# An Antibody Fv Meets a Tick BACK Domain, One Round of Swaps at a Time

The target is a BACK domain-containing protein from Ixodidae, the hard ticks; the sequence may be one domain of it: MHGVLVENVAMLYAAAIKFEAKDLEEFCFRFAMNHLTAVVQTDAFHKLEESAVKSFITKAAVYGAFKY

The starting binder is an antibody Fv, with heavy chain (H:) and light chain (L:) each numbered sequentially: VH: EVQLLESGGGLVQPGGSLRLSCAASGFTFSYYPMSWVRQAPGKGLEWVSAISGSRGSTYYADSVKGRFTISRDNSKNTLYLQMNSLRAEDTAVYYCAKDLFPDGYWGQGTLVTVSS VL: DIQMTQSPSSLSASVGDRVTITCRASQSVGFYLNWYQQKPGKAPKLLIYAHDFLDSGVPSRFSGSGSGTDFTLTISSLQPEDFATYYCQQEYSRHSFTFGQGTKVEIK

The predicted pose of the binder on its target:
Amino acid sequence: MHGVLVENVAMLYAAAIKFEAKDLEEFCFRFAMNHLTAVVQTDAFHKLEESAVKSFITKAAVYGAFKY
Amino acid sequence: EVQLLESGGGLVQPGGSLRLSCAASGFTFSYYPMSWVRQAPGKGLEWVSAISGSRGSTYYADSVKGRFTISRDNSKNTLYLQMNSLRAEDTAVYYCAKDLFPDGYWGQGTLVTVSS
Amino acid sequence: DIQMTQSPSSLSASVGDRVTITCRASQSVGFYLNWYQQKPGKAPKLLIYAHDFLDSGVPSRFSGSGSGTDFTLTISSLQPEDFATYYCQQEYSRHSFTFGQGTKVEIK
């Protein structure tokens, strides 16, 4: 986890999508799932473009984050 | 500790070729896109080329497109820049850089001089 | 390509001064703007990423602000080790990671 933090991971996730860094994207996503409540309350999360938020929510639903 | 070490620079005549290498360590190399950035003597920074992680999409500045080829070998943690049809304006220190925040690591650079 | 224009190109300042450098992008880069410091003979060093996040070990006198097309680097109280050239860089476009032309901060 070299420099990836709860505070920055949302924007790094969006950047990884943009630059087609698939392994980094998956790492950031799983990191965010392990810290979900904190990550969604960060300034980085609130700065995401709508497409990145939609991608995150869609992946989280597939992951099972919203079941029940 | 992250380290990037460039090599392969030198003096070459116009029209010649050079191959630059960058040995990387201390991070998961295949996760990150990598760039070459150059700096002509006394001038600013100019982004030259980038390559994505394990899937290898490549991007080039217009000034080098068609002449330079970026590549990587993730099994050797090494980034390459093949420079063909070199011109005097390609004279610069060439830096290897890990892209995407956090931790913007750069090597110390390797000098390429294109002169008759 | 997204052109990045810094202002001013150079400035003279004294230790303790507040220094402000601006960077304008030719189109929106959202929050994906980095600031680098470079001293003569050295590789650039990342100061600020994603417009206002300080890189590890960077002193708190450095701060970034802005979004979209207009960004600012501020040094709240200039120190002797801060005399250097500063560059902004966008990491928004996957086709290029263009830099501003640089701002040289010199001792008065």
């Amino acid at each position: 986890m070299h420099g990836v933090l709860v505070e920055n991971v949302a924007m790094l996730y969006a950047a990884a999508i943009k630059f087609e860094a698939k392994d980094l994207e998956e790492f950031c996503f799983r990191f965010a799932m392990n810290h979900l409540t904190a990550v969604v309350q960060t300034d980085a999360f609130h700065k995401l473009e709508e497409s990145a938020v939609k991608s995150f929510i869609t992946k989280a639903a597939v992951y099972g984050a919203f079941k029940y | 500790e992250v380290q990037l070490l460039e090599s392969g620079g030198g003096l070459v005549q116009p029209g010649g070729s050079l191959r630059l290498s960058c040995a990387a360590s201390g991070f998961t190399f295949s996760y990150y896109p990598m760039s070459w950035v150059r700096q002509a003597p006394g001038k600013g920074l100019e982004w030259v080329s980038a390559i994505s992680g394990s899937r290898g999409s490549t991007y080039y500045a217009d000034s080098v497109k068609g002449r330079f080829t970026i590549s990587r070998d993730n099994s050797k943690n090494t980034l390459y820049l093949q420079m063909n049809s070199l011109r005097a304006e390609d004279t610069a220190v060439y830096y290897c850089a890990k892209d995407l925040f956090p931790d913007g690591y750069w090597g110390q650079g390797t000098l390429v001089t294109v002169s008759s | 390509d997204i052109q990045m224009t810094q202002s001013p190109s150079s400035l003279s300042a004294s230790v303790g001064d507040r220094v402000t450098i601006t960077c304008r992008a030719s189109q929106s880069v959202g929050f994906y703007l980095n600031w680098y410091q470079q001293k003569p003979g050295k590789a650039p060093k990342l100061l600020i990423y994603a417009h206002d996040f300080l890189d590890s070990g960077v002193p708190s006198r450095f701060s970034g602000s802005g979004s979209g097309t207009d960004f600012t680097l501020t040094i709240s109280s200039l120190q002797p080790e801060d005399f250097a050239t500063y560059y902004c860089q966008q990491e928004y476009s996957r086709h290029s990671f263009t830099f501003g032309q640089g701002t040289k901060v010199e001792i008065k």

Every structure and every verdict below is computed, not measured.

## Round 1: H:p.Pro33Trp/L:p.Tyr92Glu/L:p.Ser93Val/L:p.Phe97Met

With the starting design as the baseline, H:p.Pro33Trp/L:p.Tyr92Glu/L:p.Ser93Val/L:p.Phe97Met is predicted to lower affinity for the target by a large margin. The baseline stays.

H:Pro33, in CDR-H1, lightly touches target Ala21. The other three sit in CDR-L3: L:Phe97 packs against target Phe19, L:Ser93 grazes the same ring, and L:Tyr92 lies loosely near target Lys18, Phe19 and Glu49. The variant's pose is too uncertain to read new contacts from. Losing the aromatic ring at L:92 is one plausible cost, but four swaps arrive together and none can be blamed alone.

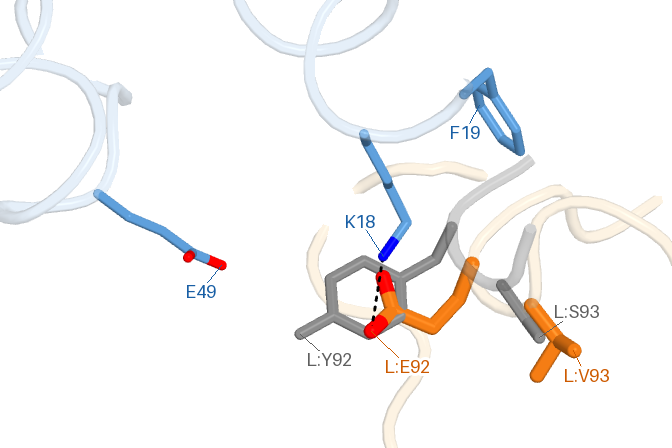
L:p.Tyr92Glu and L:p.Ser93Val, old side chains in gray and new in orange, with target Lys18, Phe19 and Glu49 in blue. Only one of the repeated predictions is pictured each time, with dashes for its possible hydrogen bonds; the text goes by what most predictions agree on, which may be fewer bonds.

## Round 2: L:p.Phe31Pro/L:p.Asp52Ser

The L:p.Phe31Pro/L:p.Asp52Ser variant is predicted to be a far weaker binder than the baseline, which stays in place.

Both positions face target Lys47. In CDR-L1, L:Phe31 lays its ring against that lysine; in CDR-L2, L:Asp52 forms a salt bridge with it. Proline removes the ring and serine removes the negative charge. The new pose can't be trusted in detail, but weakening two partners of one lysine is a likely reason for the drop.

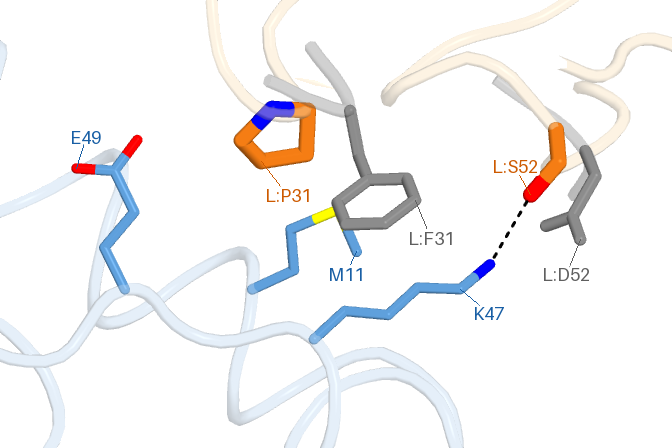
L:p.Phe31Pro and L:p.Asp52Ser beside target Met11, Lys47 and Glu49.

## Round 3: H:p.Tyr31Leu/H:p.Tyr59Leu/H:p.Phe101Trp/L:p.Tyr32Asp

Assessed in the model, H:p.Tyr31Leu/H:p.Tyr59Leu/H:p.Phe101Trp/L:p.Tyr32Asp is predicted to underperform the baseline, which is kept.

In CDR-H1, H:Tyr31 packs against target Asp23, Leu24 and Phe27; leucine keeps Asp23, picks up Met1 and loses the other two. H:Leu59, in CDR-H2, drops a light touch on target Glu20. H:Trp101, in CDR-H3, holds Met11 and Leu12 and adds Ala15. In CDR-L1, L:Asp32 trades packing on Met11 for a salt bridge with Lys18. Elsewhere, L:Ala50 loses Met11 and L:Arg94 loses Phe19. The new salt bridge probably doesn't repay the lost packing, though the bundle hides each swap's share.

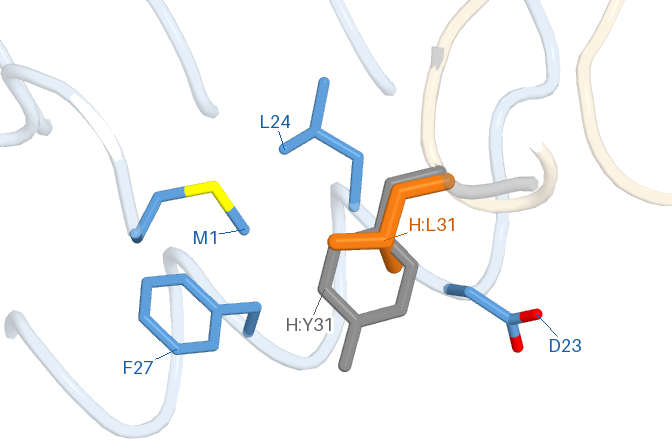
H:p.Tyr31Leu with target Met1, Asp23, Leu24 and Phe27.

## Round 4: H:p.Arg55Gly/H:p.Asp103Leu/L:p.Tyr49His/L:p.Ser93Arg

H:p.Arg55Gly/H:p.Asp103Leu/L:p.Tyr49His/L:p.Ser93Arg vs. the baseline: much weaker, by prediction. The baseline carries on.

L:Tyr49 is a framework residue, yet it hydrogen-bonds to target Asn8. The other three make only light contacts: H:Arg55 (CDR-H2) with Lys22, H:Asp103 (CDR-H3) with His2 and Gly3, and L:Ser93 (CDR-L3) with Phe19. No dependable pose emerges for the variant. Disturbing the bond to Asn8 may contribute, but the combination leaves the cause open.

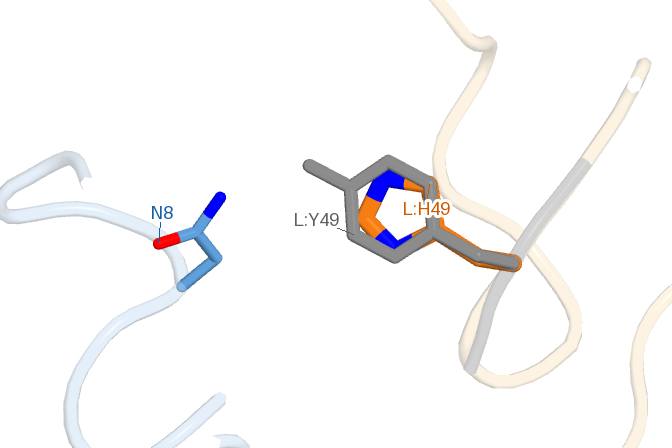
L:p.Tyr49His, the variant laid onto the earlier design's pose, near target Asn8.

## Round 5: H:p.Pro102Gly/L:p.Phe31Val/L:p.Ala50Ser/L:p.Asp52Arg

With the baseline unchanged, H:p.Pro102Gly/L:p.Phe31Val/L:p.Ala50Ser/L:p.Asp52Arg is predicted to lower affinity for the target severely, and it isn't carried forward.

H:Pro102, in CDR-H3, packs on target Gly3. L:Phe31 leans on Lys47, L:Ala50 in CDR-L2 covers Met11, and L:Asp52 pairs with Lys47. The model gives no pose worth interpreting. The charge reversal at L:52 is the clearest suspect: arginine would bring a positive charge toward a positive lysine. The other swaps trim packing and may add to the loss.

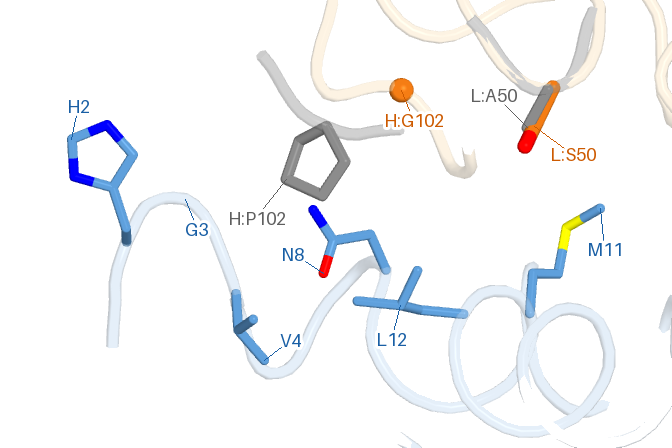
H:p.Pro102Gly and L:p.Ala50Ser, the variant laid onto the earlier design's pose, among target His2, Gly3, Val4, Asn8, Met11 and Leu12.

## Round 6: H:p.Asp103Leu/L:p.Phe97Met

The H:p.Asp103Leu/L:p.Phe97Met variant is predicted to be a weaker binder than the baseline, so the baseline remains.

L:Met97 still packs on target Phe19, as the phenylalanine did. H:Leu103 finds no lasting partner where H:Asp103 had lightly touched His2 and Gly3. Around them, H:Tyr31 loses Leu24, H:Phe101 loses Leu12 and H:Pro102 loses Gly3, while H:Pro33 gains Ala21 and H:Leu100 gains Ala16 and Leu24. With contacts both gained and lost, the reason for the decline isn't clear.

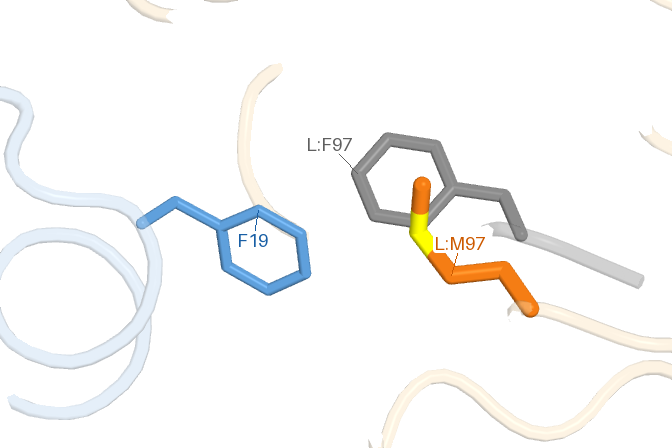
L:p.Phe97Met against target Phe19.

## Round 7: L:p.Gly30Arg/L:p.Phe97Met

Assessed in the model, L:p.Gly30Arg/L:p.Phe97Met is predicted to outperform the baseline. This variant becomes the new baseline.

L:Gly30, in CDR-L1, has no lasting contact with the target. L:Arg30 reaches target Glu49, packing on it and forming a salt bridge, and its side chain hydrogen-bonds to the backbone of Lys47 and Leu48. L:Met97 again keeps Phe19. Nearby, L:Tyr32 gains packing on Lys18 and a hydrogen bond to Glu49, and H:Phe101 gains Ala15. A positive side chain meeting a negative one likely helps, although the methionine came along too.

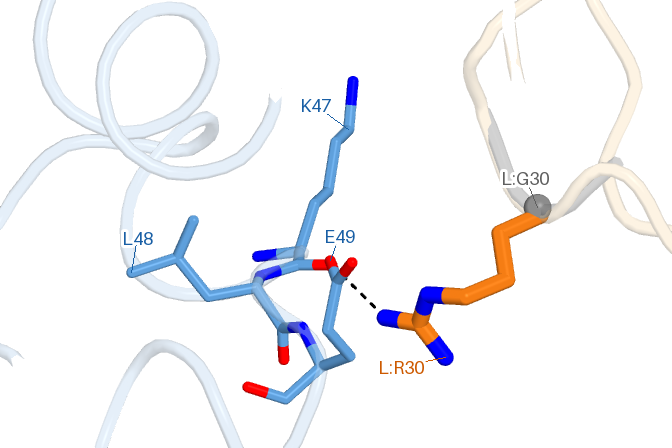
L:p.Gly30Arg with target Lys47, Leu48 and Glu49.

## Round 8: H:p.Asp103Arg/L:p.Tyr92Asp

H:p.Asp103Arg/L:p.Tyr92Asp vs. the baseline: far weaker, by prediction. The baseline holds.

In the current baseline, H:Asp103 hydrogen-bonds to target His2; arginine makes no steady contact. L:Tyr92 packs on target Lys18 and also bonds to it through its own backbone, whereas L:Asp92 only grazes it. Further off, H:Ser57 loses its bond to Glu20, and L:Arg30 loses its bond to the Lys47 backbone and ends up near the like-charged Lys18. Aspartate's opposite charge evidently isn't enough to hold Lys18 here, which suggests that the lost ring matters.

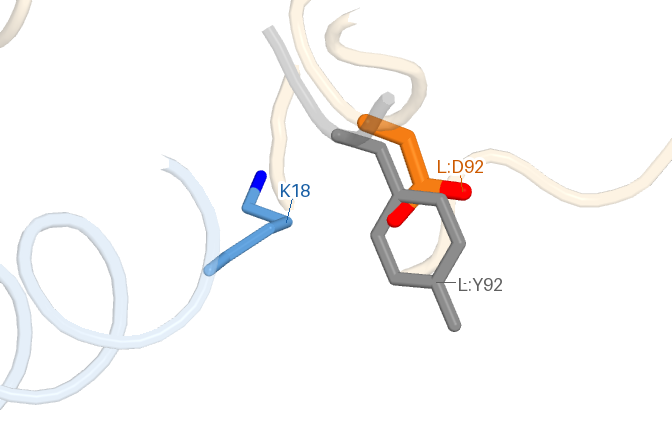
L:p.Tyr92Asp beside target Lys18.

## Round 9: H:p.Ser57Gly/L:p.Arg30His

With the same baseline, H:p.Ser57Gly/L:p.Arg30His is predicted to keep affinity for the target about where it was. The baseline isn't replaced.

H:Ser57, in CDR-H2, gives up its hydrogen bond to target Glu20, leaving glycine with a faint touch. L:His30 still packs on Glu49 but loses the salt bridge and the backbone bonds, and L:Tyr32 lets go of Glu49 as well. On paper that is a lot of lost polar contact for so little predicted change, and the contacts don't explain it.

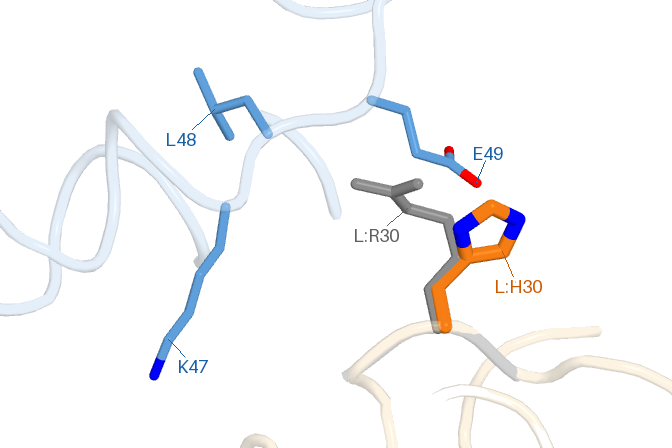
L:p.Arg30His with target Lys47, Leu48 and Glu49.

## Round 10: H:p.Tyr31Asp/L:p.Tyr92Ser

The H:p.Tyr31Asp/L:p.Tyr92Ser variant is predicted to be a far weaker binder than the baseline, which stays.

H:Tyr31 now spans target Met1, Asp23, Leu24 and Phe27. Aspartate keeps only Met1 and sits close to Asp23, negative beside negative. L:Ser92 retains just a slight touch on Lys18, without the tyrosine's packing or backbone bond. Lost aromatic surface on both chains, plus that repulsion, is a reasonable explanation, but the two swaps can't be separated.

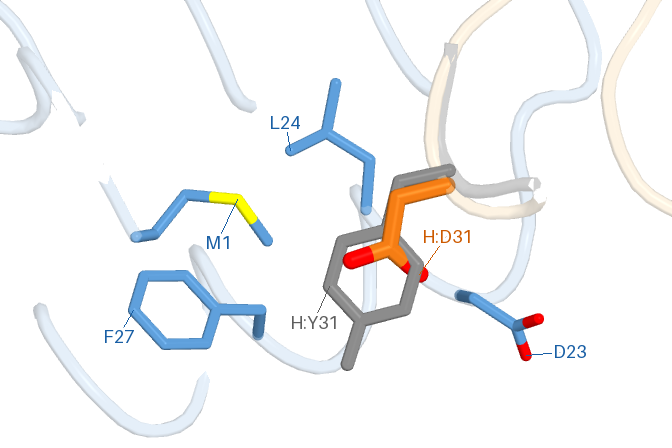
H:p.Tyr31Asp among target Met1, Asp23, Leu24 and Phe27.

## Round 11: L:p.Phe53Tyr/L:p.Ser93Pro

Assessed in the model, L:p.Phe53Tyr/L:p.Ser93Pro is predicted to underperform the baseline, and the baseline is retained.

L:Phe53, in CDR-L2, packs on target Glu7 and Asn8. Tyrosine gives up both and hydrogen-bonds to the backbone of Ala44 instead. L:Pro93 touches Phe19 as lightly as serine did. L:Tyr32 also loses Glu49, and L:Tyr92 loses its backbone bond to Lys18, while L:Glu91 gains packing on Phe19. One new polar contact probably fails to cover these losses.

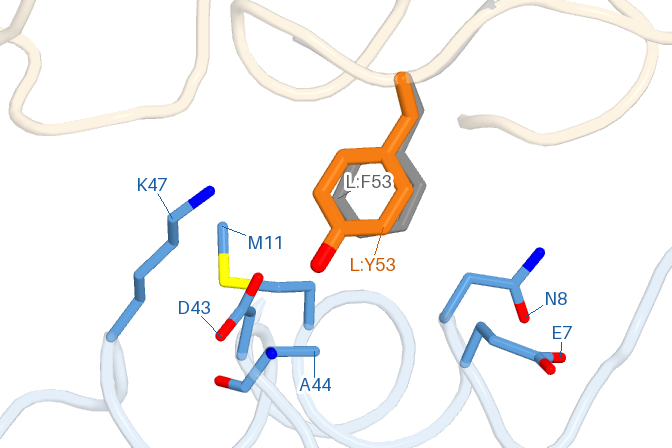
L:p.Phe53Tyr near target Glu7, Asn8, Met11, Asp43, Ala44 and Lys47.

## Round 12: H:p.Thr28Ser/H:p.Tyr31Leu/H:p.Tyr105Phe/L:p.Tyr92Ser

H:p.Thr28Ser/H:p.Tyr31Leu/H:p.Tyr105Phe/L:p.Tyr92Ser vs. the baseline: much weaker, by prediction. Nothing is carried forward.

H:Ser28 (CDR-H1) and H:Phe105 (CDR-H3) keep the light touches of their predecessors, on target Met1 and His2. H:Leu31 holds Met1 and Asp23 but loses Leu24 and Phe27. L:Ser92 again swaps firm contact with Lys18 for a slight one. The visible losses fall at the two former tyrosines, H:31 and L:92, so the missing rings are the likelier cause.

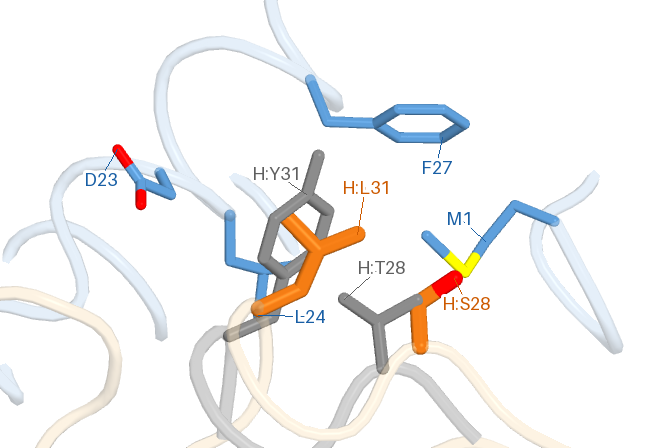
H:p.Tyr31Leu and H:p.Thr28Ser with target Met1, Asp23, Leu24 and Phe27.

## Round 13: H:p.Thr28Asn/L:p.Phe31Tyr

With the baseline from round 7, H:p.Thr28Asn/L:p.Phe31Tyr is predicted to raise affinity for the target. It becomes the new baseline.

H:Asn28 turns threonine's light touch on target Met1 into real packing. L:Tyr31 stays against Met11 and Lys47, just as phenylalanine did, so the ring is preserved. H:Tyr105 gains a hydrogen bond to His2, while L:Tyr92 loses its backbone bond to Lys18. The fuller contact with Met1 may help, but neither swap is tested alone.

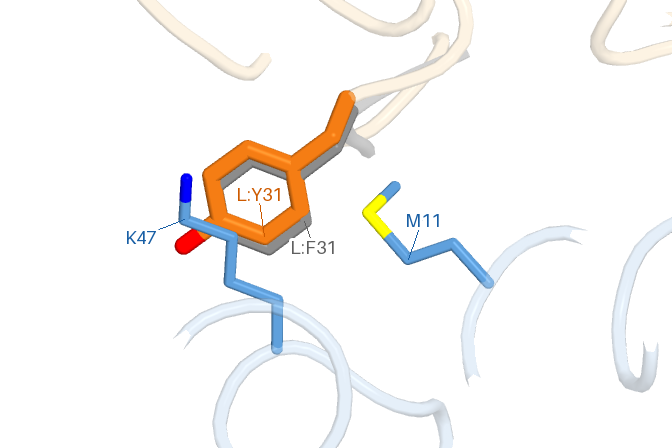
L:p.Phe31Tyr with target Met11 and Lys47.

## Round 14: H:p.Gly26Val/H:p.Asp99Leu/H:p.Asp103Leu/L:p.Glu91Ile

The H:p.Gly26Val/H:p.Asp99Leu/H:p.Asp103Leu/L:p.Glu91Ile variant is predicted to be a stronger binder than the baseline, and it takes over that role.

H:Leu103 replaces a hydrogen bond to target His2 with packing on His2 and Gly3. L:Ile91, in CDR-L3, packs on Phe19, where glutamate made only light contact. H:Val26 (CDR-H1) barely meets His2, and H:Leu99 (CDR-H3) has no steady contact. H:Tyr59 gains a bond to Glu20, H:Leu100 gains Leu12 and L:Tyr32 gains Ala15; H:Tyr105 loses His2. Added greasy surface is a plausible benefit, shared among four swaps.

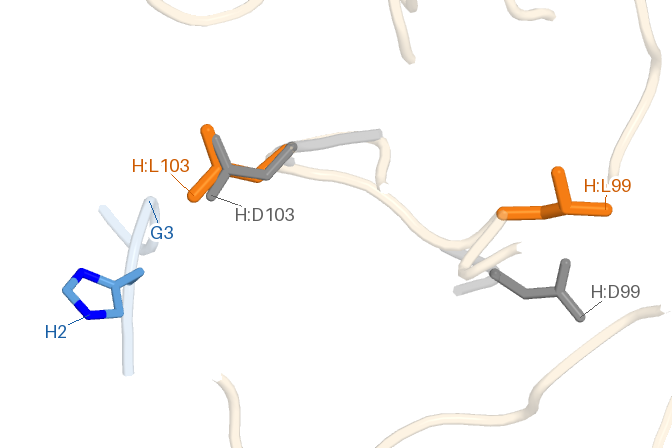
H:p.Asp103Leu and H:p.Asp99Leu with target His2 and Gly3.

## Round 15: H:p.Ser54Gly/L:p.Arg94Glu

Assessed in the model, H:p.Ser54Gly/L:p.Arg94Glu is predicted to perform like the baseline, which therefore stays.

H:Gly54, in CDR-H2, loses a faint touch on target Asp23. L:Arg94, in CDR-L3, packs on Phe19 and Glu20, forms a salt bridge with Glu20, and bonds through its side chain to the backbone of Lys18. Glutamate keeps only Phe19. H:Tyr59 also loses Glu20, and H:Phe101 loses Ala15. These losses would suggest a decline, and the contacts don't show why none is predicted.

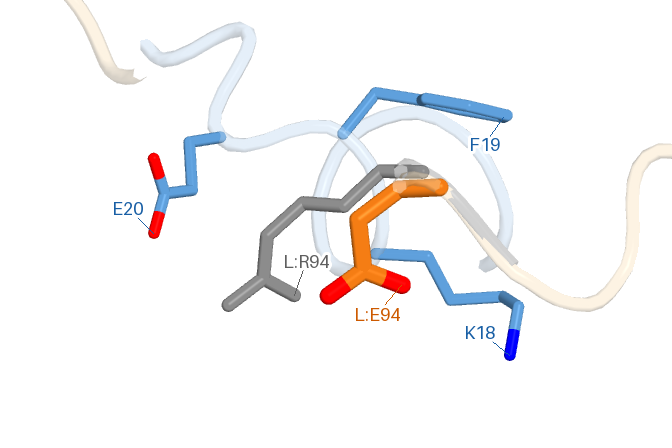
L:p.Arg94Glu with target Lys18, Phe19 and Glu20.

## The design that stands at the end

The round 14 variant is the overall best, predicted to bind far more strongly than the starting Fv: VH: EVQLLESGGGLVQPGGSLRLSCAASVFNFSYYPMSWVRQAPGKGLEWVSAISGSRGSTYYADSVKGRFTISRDNSKNTLYLQMNSLRAEDTAVYYCAKLLFPLGYWGQGTLVTVSS VL: DIQMTQSPSSLSASVGDRVTITCRASQSVRYYLNWYQQKPGKAPKLLIYAHDFLDSGVPSRFSGSGSGTDFTLTISSLQPEDFATYYCQQIYSRHSMTFGQGTKVEIK

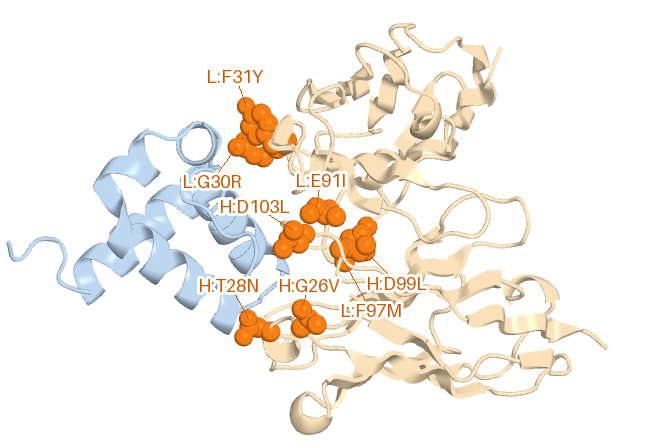
The whole final complex, target in pale blue and binder in pale orange, with side chains that differ from the start shown as orange spheres.

## What this target wants from a binder

The predictions favor aromatic side chains at H:31, against target Met1, Asp23 and Leu24, and at L:92, against Lys18. Every replacement tried at either place belongs to a losing bundle. L:31 also favors a ring beside Lys47: tyrosine appears in a winning pair, proline and valine in losing sets. L:53 seems better as phenylalanine than tyrosine, with the usual doubt about its partner swap.

Charge should complement the target. Keep a negative side chain at L:52 for Lys47, and avoid a positive one there or a negative one at H:31 near Asp23. Arginine at L:30 suits Glu49, yet histidine in its place, and glutamate at L:94 near Glu20, come in bundles predicted to cost nothing. Polar contacts at those two positions may matter less than they look.

Greasy side chains suit L:91, facing Phe19, and perhaps H:103, facing His2 and Gly3. Leucine at H:103 loses in two earlier bundles and wins in a later one, so its value seems to depend on its surroundings. Methionine at L:97 holds Phe19 but has an equally mixed record.